The binder covered a mostly nonpolar surface of transcription elongation factor GreB from Cytophagales. An exposed loop bearing an isoleucine and a methionine lay at its centre, with a strand hairpin on one side and a proline-rich stretch and an acidic helix on the other. The binder was a 73-residue minibinder of three helices. All structures and outcomes here were computed, and none was measured in an assay.

Target sequence: MSRAFVKEDNAGEPPIIPQRPALPPGATNYITPQGLTQLKEELALLEAERAQTEANHEDEANRTRQLTILNAQLSALTQRLASARVIDPQTQPSDEVRFGATVELQTISGGKKNMKRLLTIVGVDEASIMENKIAFVAPLARAVIGAKVGQTVLLQMGKVAETVKVASVTYKR

Starting binder: SAIGELRRMVRRLRRLYRQLARESDADRYQRIIEQIQRQERELVRRGEAVGPAGVRIVRAFIREVAAIIHAVL

In silico complex, binder last:
């Protein structure tokens, strides 16, 4: 819980700038081809929002505040694009969990036995619970990376621990 | 209002993410994941139906979640 932002005096206060998902120090910024496309689409949208905000003079204090936020977001996104290393899932080993894998996990213990779920290992900007995508730096991803089909792995998901089997590994274009 | 309803949905989703971070029971954890998936899909659909203002609210929330999702997964 942060008390870093205050809204009582916006004219003199710096805006709260949304942060991009963290890339740990020293980590390579791996991204899928789909993820790269999504970042480029985000760039185009942010650039359009900046142009619209720049042209809108109805409230100069709000305009200045929004431009500060948008310029910071554009700077961070541009840096993320510049550091991106695209990994084509089709170049990965077919029987081992690596970046870009869609992994089917079957619960052995610690949860609903024999429950299956699919997870796709992606870049930090691509994580999504809605799409079952986890960042390669997340503990869940690190627990399964390197595993082969048939291998049993202990997962720590927040405070939940499960033992699972890697039921399948696939790589999609 | 339609915008007010989107913001209420965002607040409900934030609560679910906080619950997910605290949950220690595997079955409840999975049910919270499923609730998040359903409610995020609905948020996206309703945000698009509202128009550009709704889409902005949804995109801001998606970026917010992407920045913290590592902590809960």
């Amino acid at each position: 819980m942060s008390r870093a932002f205050v809204k009582e005096d916006n004219a003199g206060e710096p805006p709260i700038i949304p942060q991009r998902p963290a890339l740990p120090p020293g980590a390579t910024n791996y991204i899928t081809p789909q993820g790269l496309t999504q970042l480029k689409e985000e760039l185009a949208l942010l650039e359009a929002e900046r142009a619209q905000t720049e042209a809108n003079h109805e409230d100069e204090a709000n305009r200045t505040r929004q431009l500060t936020i948008l310029n910071a977001q554009l700077s961070a996104l541009t840096q993320r694009l510049a550091s991106a290393r695209v990994i084509d899932p089709q170049t990965q080993p077919s029987d081992e969990v690596r970046f870009g894998a869609t992994v089917e996990l079957q619960t052995i213990s610690g949860g609903k036995k024999n429950m299956k779920r699919l997870l796709t290992i992606v870049g930090v900007d691509e994580a999504s619970i809605m799409e079952n995508k986890i960042a390669f730096v997340a503990p869940l991803a690190r627990a399964v990376i390197g595993a082969k089909v048939g291998q049993t792995v202990l997962l720590q998901m927040g405070k939940v621990a499960e033992t699972v089997k890697v039921a399948s590994v696939t790589y999609k274009r | 209002s339609a915008i007010g309803e989107l913001r209420r949905m965002v607040r409900r989703l934030r609560r679910l993410y906080r619950q997910l971070a605290r949950e220690s029971d595997a079955d409840r954890y999975q049910r919270i994941i499923e609730q998040i998936q359903r409610q995020e899909r609905e948020l996206v659909r309703r945000g698009e139906a509202v128009g550009p203002a709704g889409v902005r609210i949804v995109r801001a929330f998606i970026r917010e979640v992407a920045a913290i999702i590592h902590a809960v997964l």

Each design was made from, and compared with, the best one so far, called the reference.

## Design 1: I33R

I33R, in the binder's second helix, made predicted binding far weaker. Ile33 had rested against Ile129 in the target's central loop, and the arginine variant could not be placed reliably. A long, charged side chain was probably a poor fit for this nonpolar contact. The starting binder remained the reference.

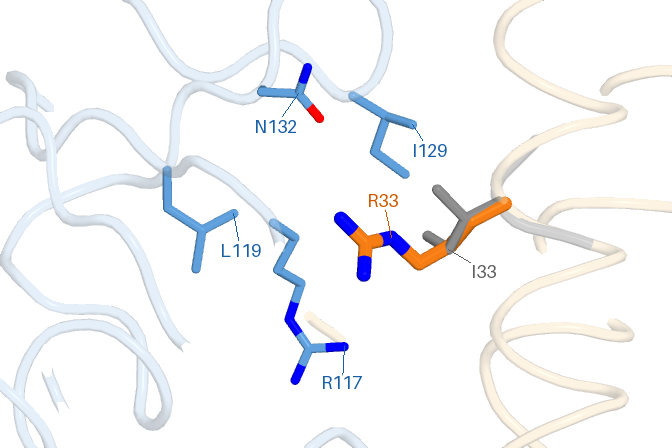
I33R laid onto the earlier pose near target Arg117, Ile129 and Asn132, with the old side chain gray, the new one orange and target residues blue. Only one of the repeated predictions is pictured each time, with dashes for its possible hydrogen bonds; the text follows the consensus of the predictions, so the two can differ.

## Design 2: A66L

With A66L in the third helix, predicted binding was stronger. Alanine had only grazed target Pro21, Val124 and Ala127, whereas leucine packed against Pro21, Asp125 and Ala127, apparently filling space that a methyl group left open. Binder His70 gained a hydrogen bond to the backbone of target Val124, while binder Ile69 lost contact with target Ser128. This design became the reference.

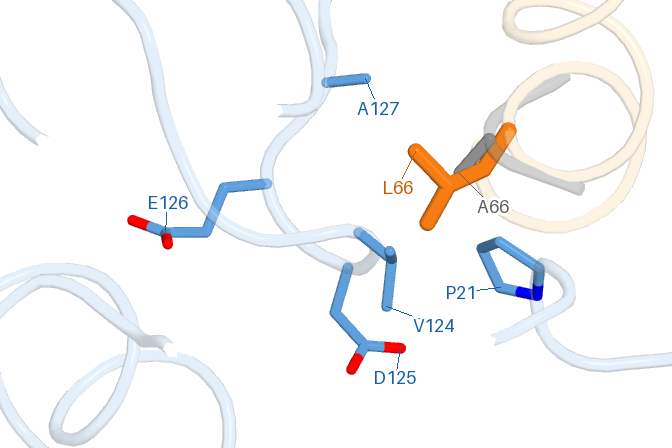
A66L beside target Pro21, Val124, Asp125 and Ala127.

## Design 3: R41F

The second-helix swap R41F weakened predicted binding greatly and was not kept. Arg41 had lain against target Met130 and hydrogen-bonded to its backbone; phenylalanine retained only the packing. Binder His70 left target Val124 for Ala138, and the salt bridge to target Glu49 passed from binder Arg59 to Arg56. These wider shifts may have mattered more than the local loss.

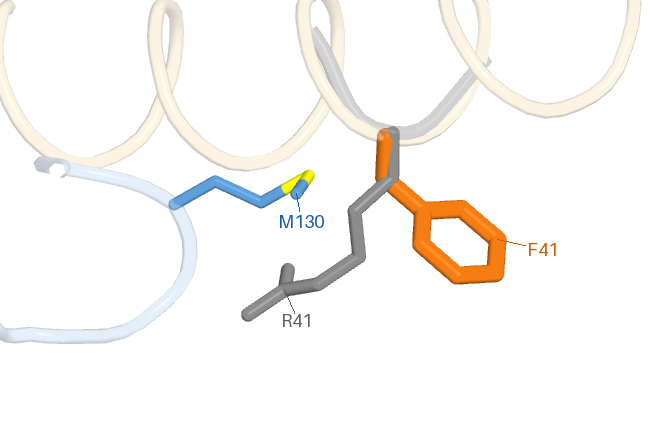
R41F next to target Met130.

## Design 4: D25I

D25I, in the loop between the binder's first two helices, gave far weaker predicted binding and was dropped. Asp25 had only brushed target Val160, yet the variant had no dependable bound arrangement. That faint contact did not explain the result. Aspartate often stabilizes the start of a helix, so the cost may have arisen within the binder.

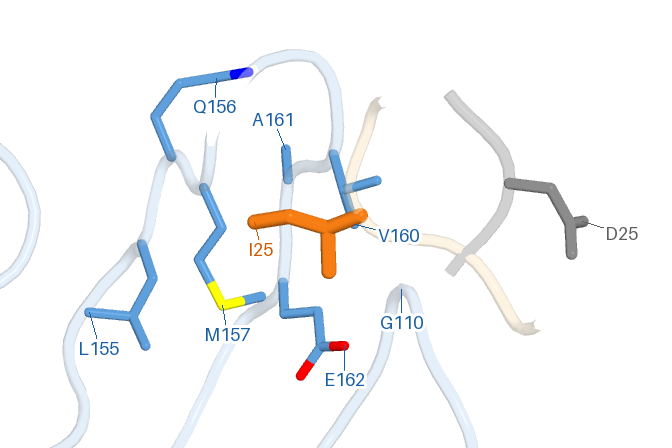
D25I laid onto the earlier pose near target Gln156, Met157, Val160 and Glu162.

## Design 5: R41I

When R41I placed isoleucine in the second helix, predicted binding was much weaker, and the reference stood. Isoleucine still touched target Met130, but its side chain could not donate a hydrogen bond to the backbone. As in design 3, binder Arg59 lost its salt bridge to target Glu49 and binder His70 its hydrogen bond to target Val124, suggesting a disturbance across the interface.

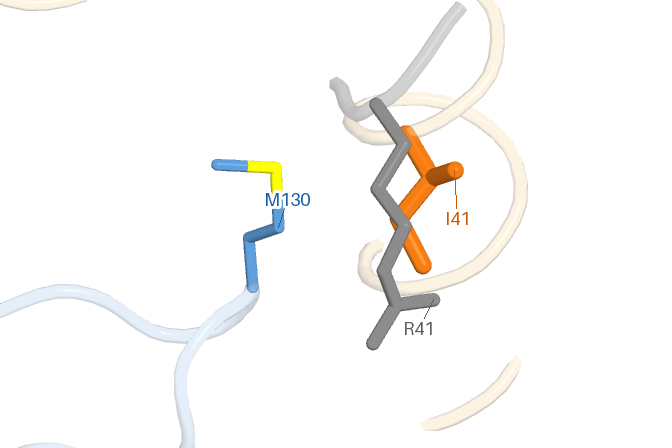
R41I next to target Met130.

## Design 6: Y29F

Y29F, early in the second helix, made predicted binding far stronger. Both rings lay against Met157 and Val160 of the target's hairpin, and binder Leu73 now reached Met157 too. The swap removed only a hydroxyl, which may have been costly to hold beside these nonpolar side chains. The new reference carried A66L+Y29F.

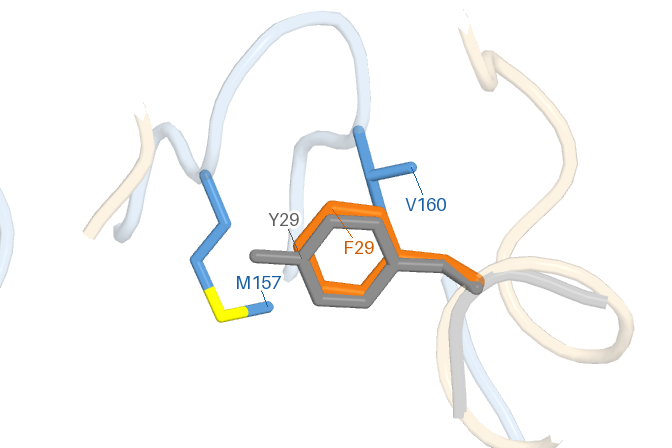
Y29F beside target Met157 and Val160.

## Design 7: V72L

After V72L, at the end of the third helix, predicted binding was weaker. The main-chain hydrogen bond from this position to target Gly158 survived. However, binder Ile69 lost its packing with target Ala127, as did binder Leu73 with target Ile134, so the longer side chain may have displaced its neighbours. Valine stayed.

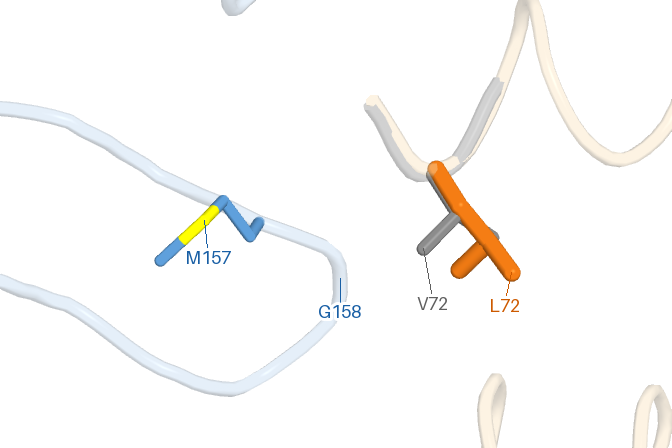
V72L near target Met157 and Gly158.

## Design 8: R22E

R22E, at the end of the first helix, left predicted binding about the same. Arginine had scarcely met target Lys159, whereas glutamate formed a salt bridge with it. Exposed charge pairs often gain little because water already solvates both partners, which may have applied here. The reference did not change.

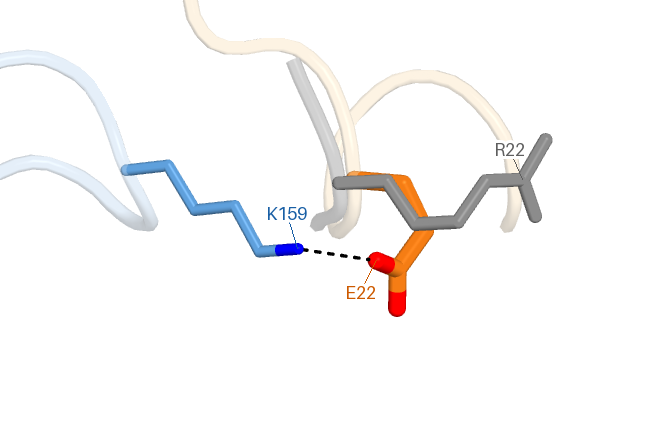
R22E beside target Lys159.

## Design 9: S24T

The loop swap S24T made no clear difference to predicted binding and was not retained. Serine had been in marginal contact with target Lys159 and Val160, and threonine settled against Lys159. One more methyl group beside a flexible lysine probably buried too little surface to matter.

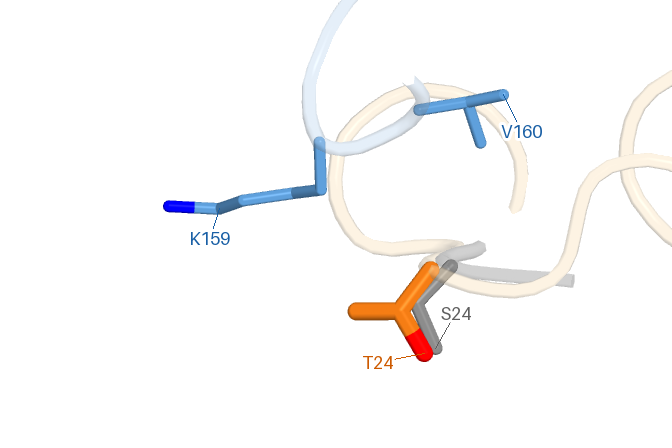
S24T near target Lys159 and Val160.

## Design 10: Y17L

With Y17L in the first helix, predicted binding fell sharply. Tyrosine had packed against target Ile129, while leucine made no lasting contact. Binder Ile33 also came off Ile129, binder Leu66 left target Pro21, and Arg56 replaced Arg59 as the binder's partner for target Glu49. New contacts from binder Ala60 and Arg63 to target Pro18 and Pro21 did not compensate. The ring's reach seemed important for enclosing the central loop, and tyrosine stayed.

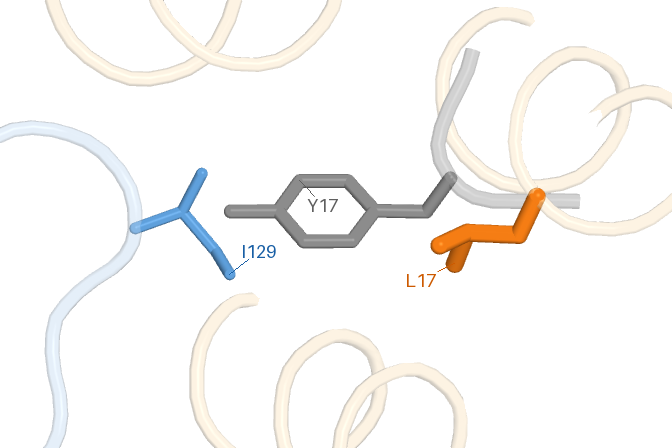
Y17L beside target Ile129.

## Design 11: R41F

R41F, now made on the reference containing Phe29, left predicted binding essentially unchanged. Phenylalanine again kept the packing with target Met130 and lost the backbone hydrogen bond, and binder Arg56 again paired with target Glu49. This time, though, binder Arg59 and His70 held their contacts. The hydrogen bond therefore appeared dispensable when the rest of the interface stayed in place. The swap was not adopted.

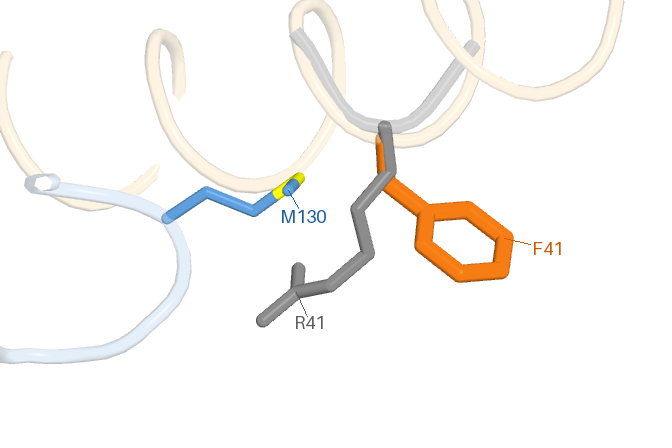
R41F in the Phe29 background, next to target Met130.

## Design 12: Q30M+A71V+L73N

Q30M+A71V+L73N changed the second helix and the binder's C-terminal end, and predicted binding was far weaker. No trustworthy pose emerged, and the reference stood. Gln30 had touched target Met115 and hydrogen-bonded to Arg117, while Ala71 had only skimmed target Pro139. Leu73 had nestled among target Ile129, Ile134 and Met157, with a main-chain hydrogen bond to Leu140. A polar asparagine in that nonpolar site was a plausible cause, but none of these swaps was tested alone.

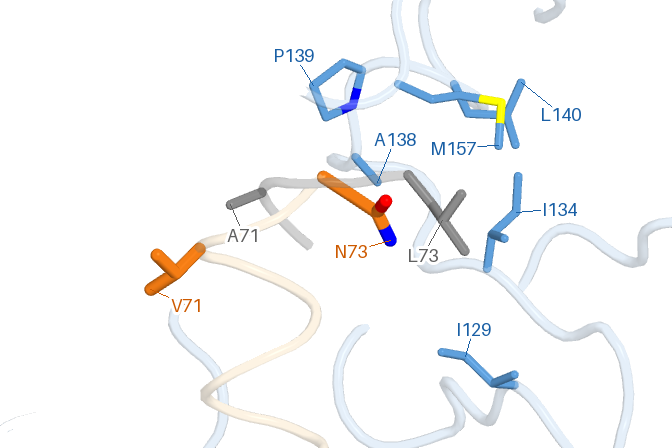
L73N and A71V near target Ile129, Ile134, Pro139, Leu140 and Met157.

## Design 13: R22E+A60D+R63L

R22E+A60D+R63L, spanning the first and third helices, strengthened predicted binding. Glu22 paired with target Lys159, and Asp60 reached target Pro18 where alanine had made no steady contact. Arg63 had formed a salt bridge with target Glu42 but also pressed against the like-charged target Arg20; Leu63 lay along target Pro18, Gln19 and Arg20.

Since R22E alone had been neutral, the gain probably involved added packing or reduced repulsion along the third helix, though the two swaps there were not separated. All three entered the reference.

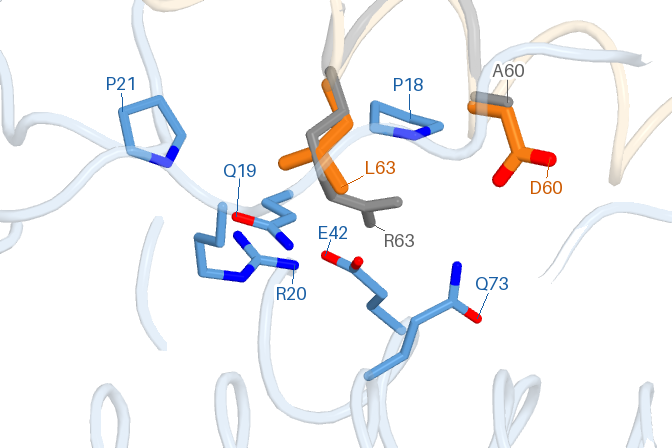
R63L and A60D near target Pro18, Gln19, Arg20 and Glu42.

## Design 14: E22Y+E23I+Q30E

With E22Y+E23I+Q30E, in and around the binder's first loop, predicted binding held level. Tyr22 gave up the salt bridge to target Lys159, and Ile23 remained as peripheral to target Lys159 and Val160 as glutamate had been. Glu30 still touched target Met115 and turned the hydrogen bond with Arg117 into a salt bridge. The changes may have cancelled, or each may have been small. None was carried forward.

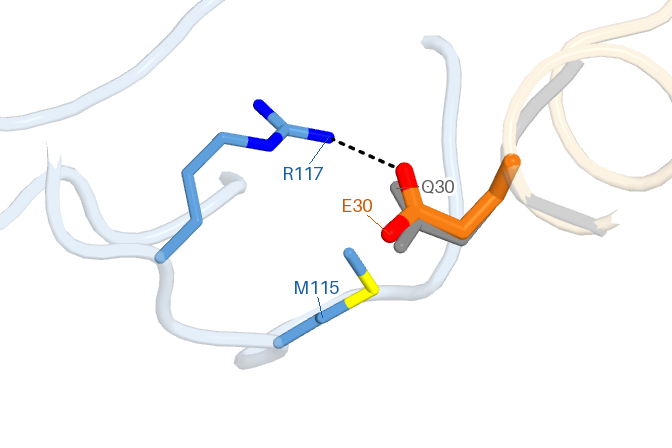
Q30E beside target Met115 and Arg117.

## Design 15: R56E

The third-helix charge reversal R56E had little effect on predicted binding. Arg56 had rested against target Glu49, and glutamate put a like charge close to it. Solvent exposure, or the nearby binder Arg59, may have softened the repulsion. The reference kept arginine.

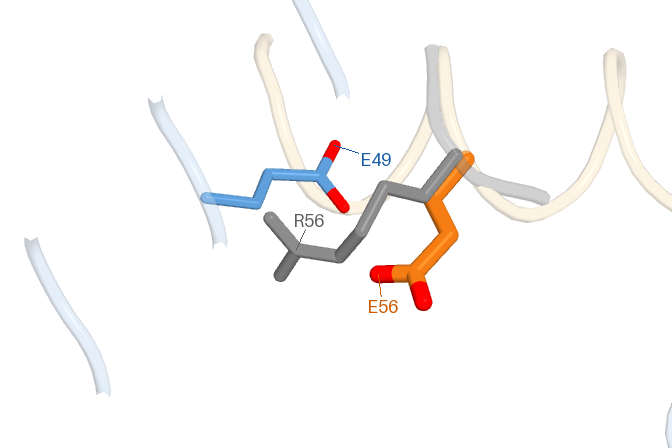
R56E near target Glu49.

## Design 16: F29D

F29D, in the second helix, led to much weaker predicted binding and was discarded. Phenylalanine had covered target Met157 and Val160, whereas aspartate found no stable contact. Binder Ile33, Arg59 and Val72 also lost their respective links to target Ile129, Glu49 and Gly158. A short, charged side chain presumably could not cover the hairpin's nonpolar face, loosening the wider interface.

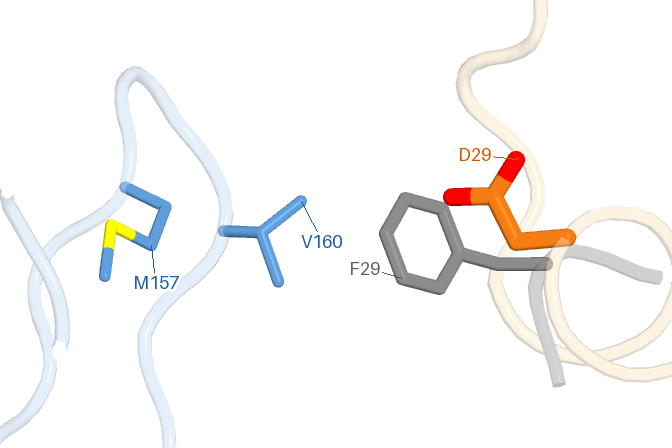
F29D beside target Met157 and Val160.

## The best design

Design 13 ranked highest, carrying R22E+Y29F+A60D+R63L+A66L. Its predicted binding was far stronger than the starting binder's, and its interface was modelled with confidence.

Final binder: SAIGELRRMVRRLRRLYRQLAEESDADRFQRIIEQIQRQERELVRRGEAVGPAGVRIVRDFILEVLAIIHAVL

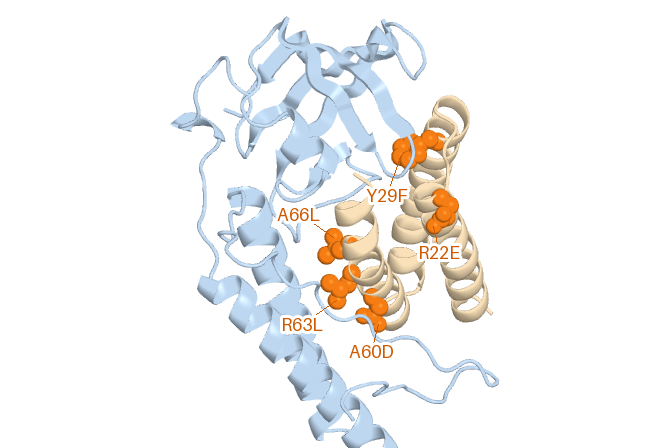
The whole final complex, with the target pale blue, the binder pale orange and side chains that differ from the start as orange spheres.

## What the predictions favored

The predictions favored nonpolar packing around target Ile129, supplied by binder Tyr17, Ile33, Ile36, Ile69 and Leu73. At binder position 29, facing target Met157 and Val160, phenylalanine was much preferred to tyrosine or aspartate. Leucine suited position 66, and Asp60 with Leu63 extended the binder's coverage along the target's proline-rich stretch.

Hydrogen bonds to the target's backbone came from binder Gln37, Arg41 and His70 and from the main chain of Val72 and Leu73. Arginine was the safest choice at position 41, although phenylalanine was tolerated alongside Phe29. Several large drops coincided with loss of the salt bridge from binder Arg59 to target Glu49, but Arg59 itself was never swapped. Single charge reversals at binder positions 22 and 56 mattered little.

The changes to avoid, by these predictions, were charged side chains at binder positions 29 and 33, leucine in place of Tyr17 or Val72, isoleucine in place of the loop's Asp25, and probably a polar side chain at position 73.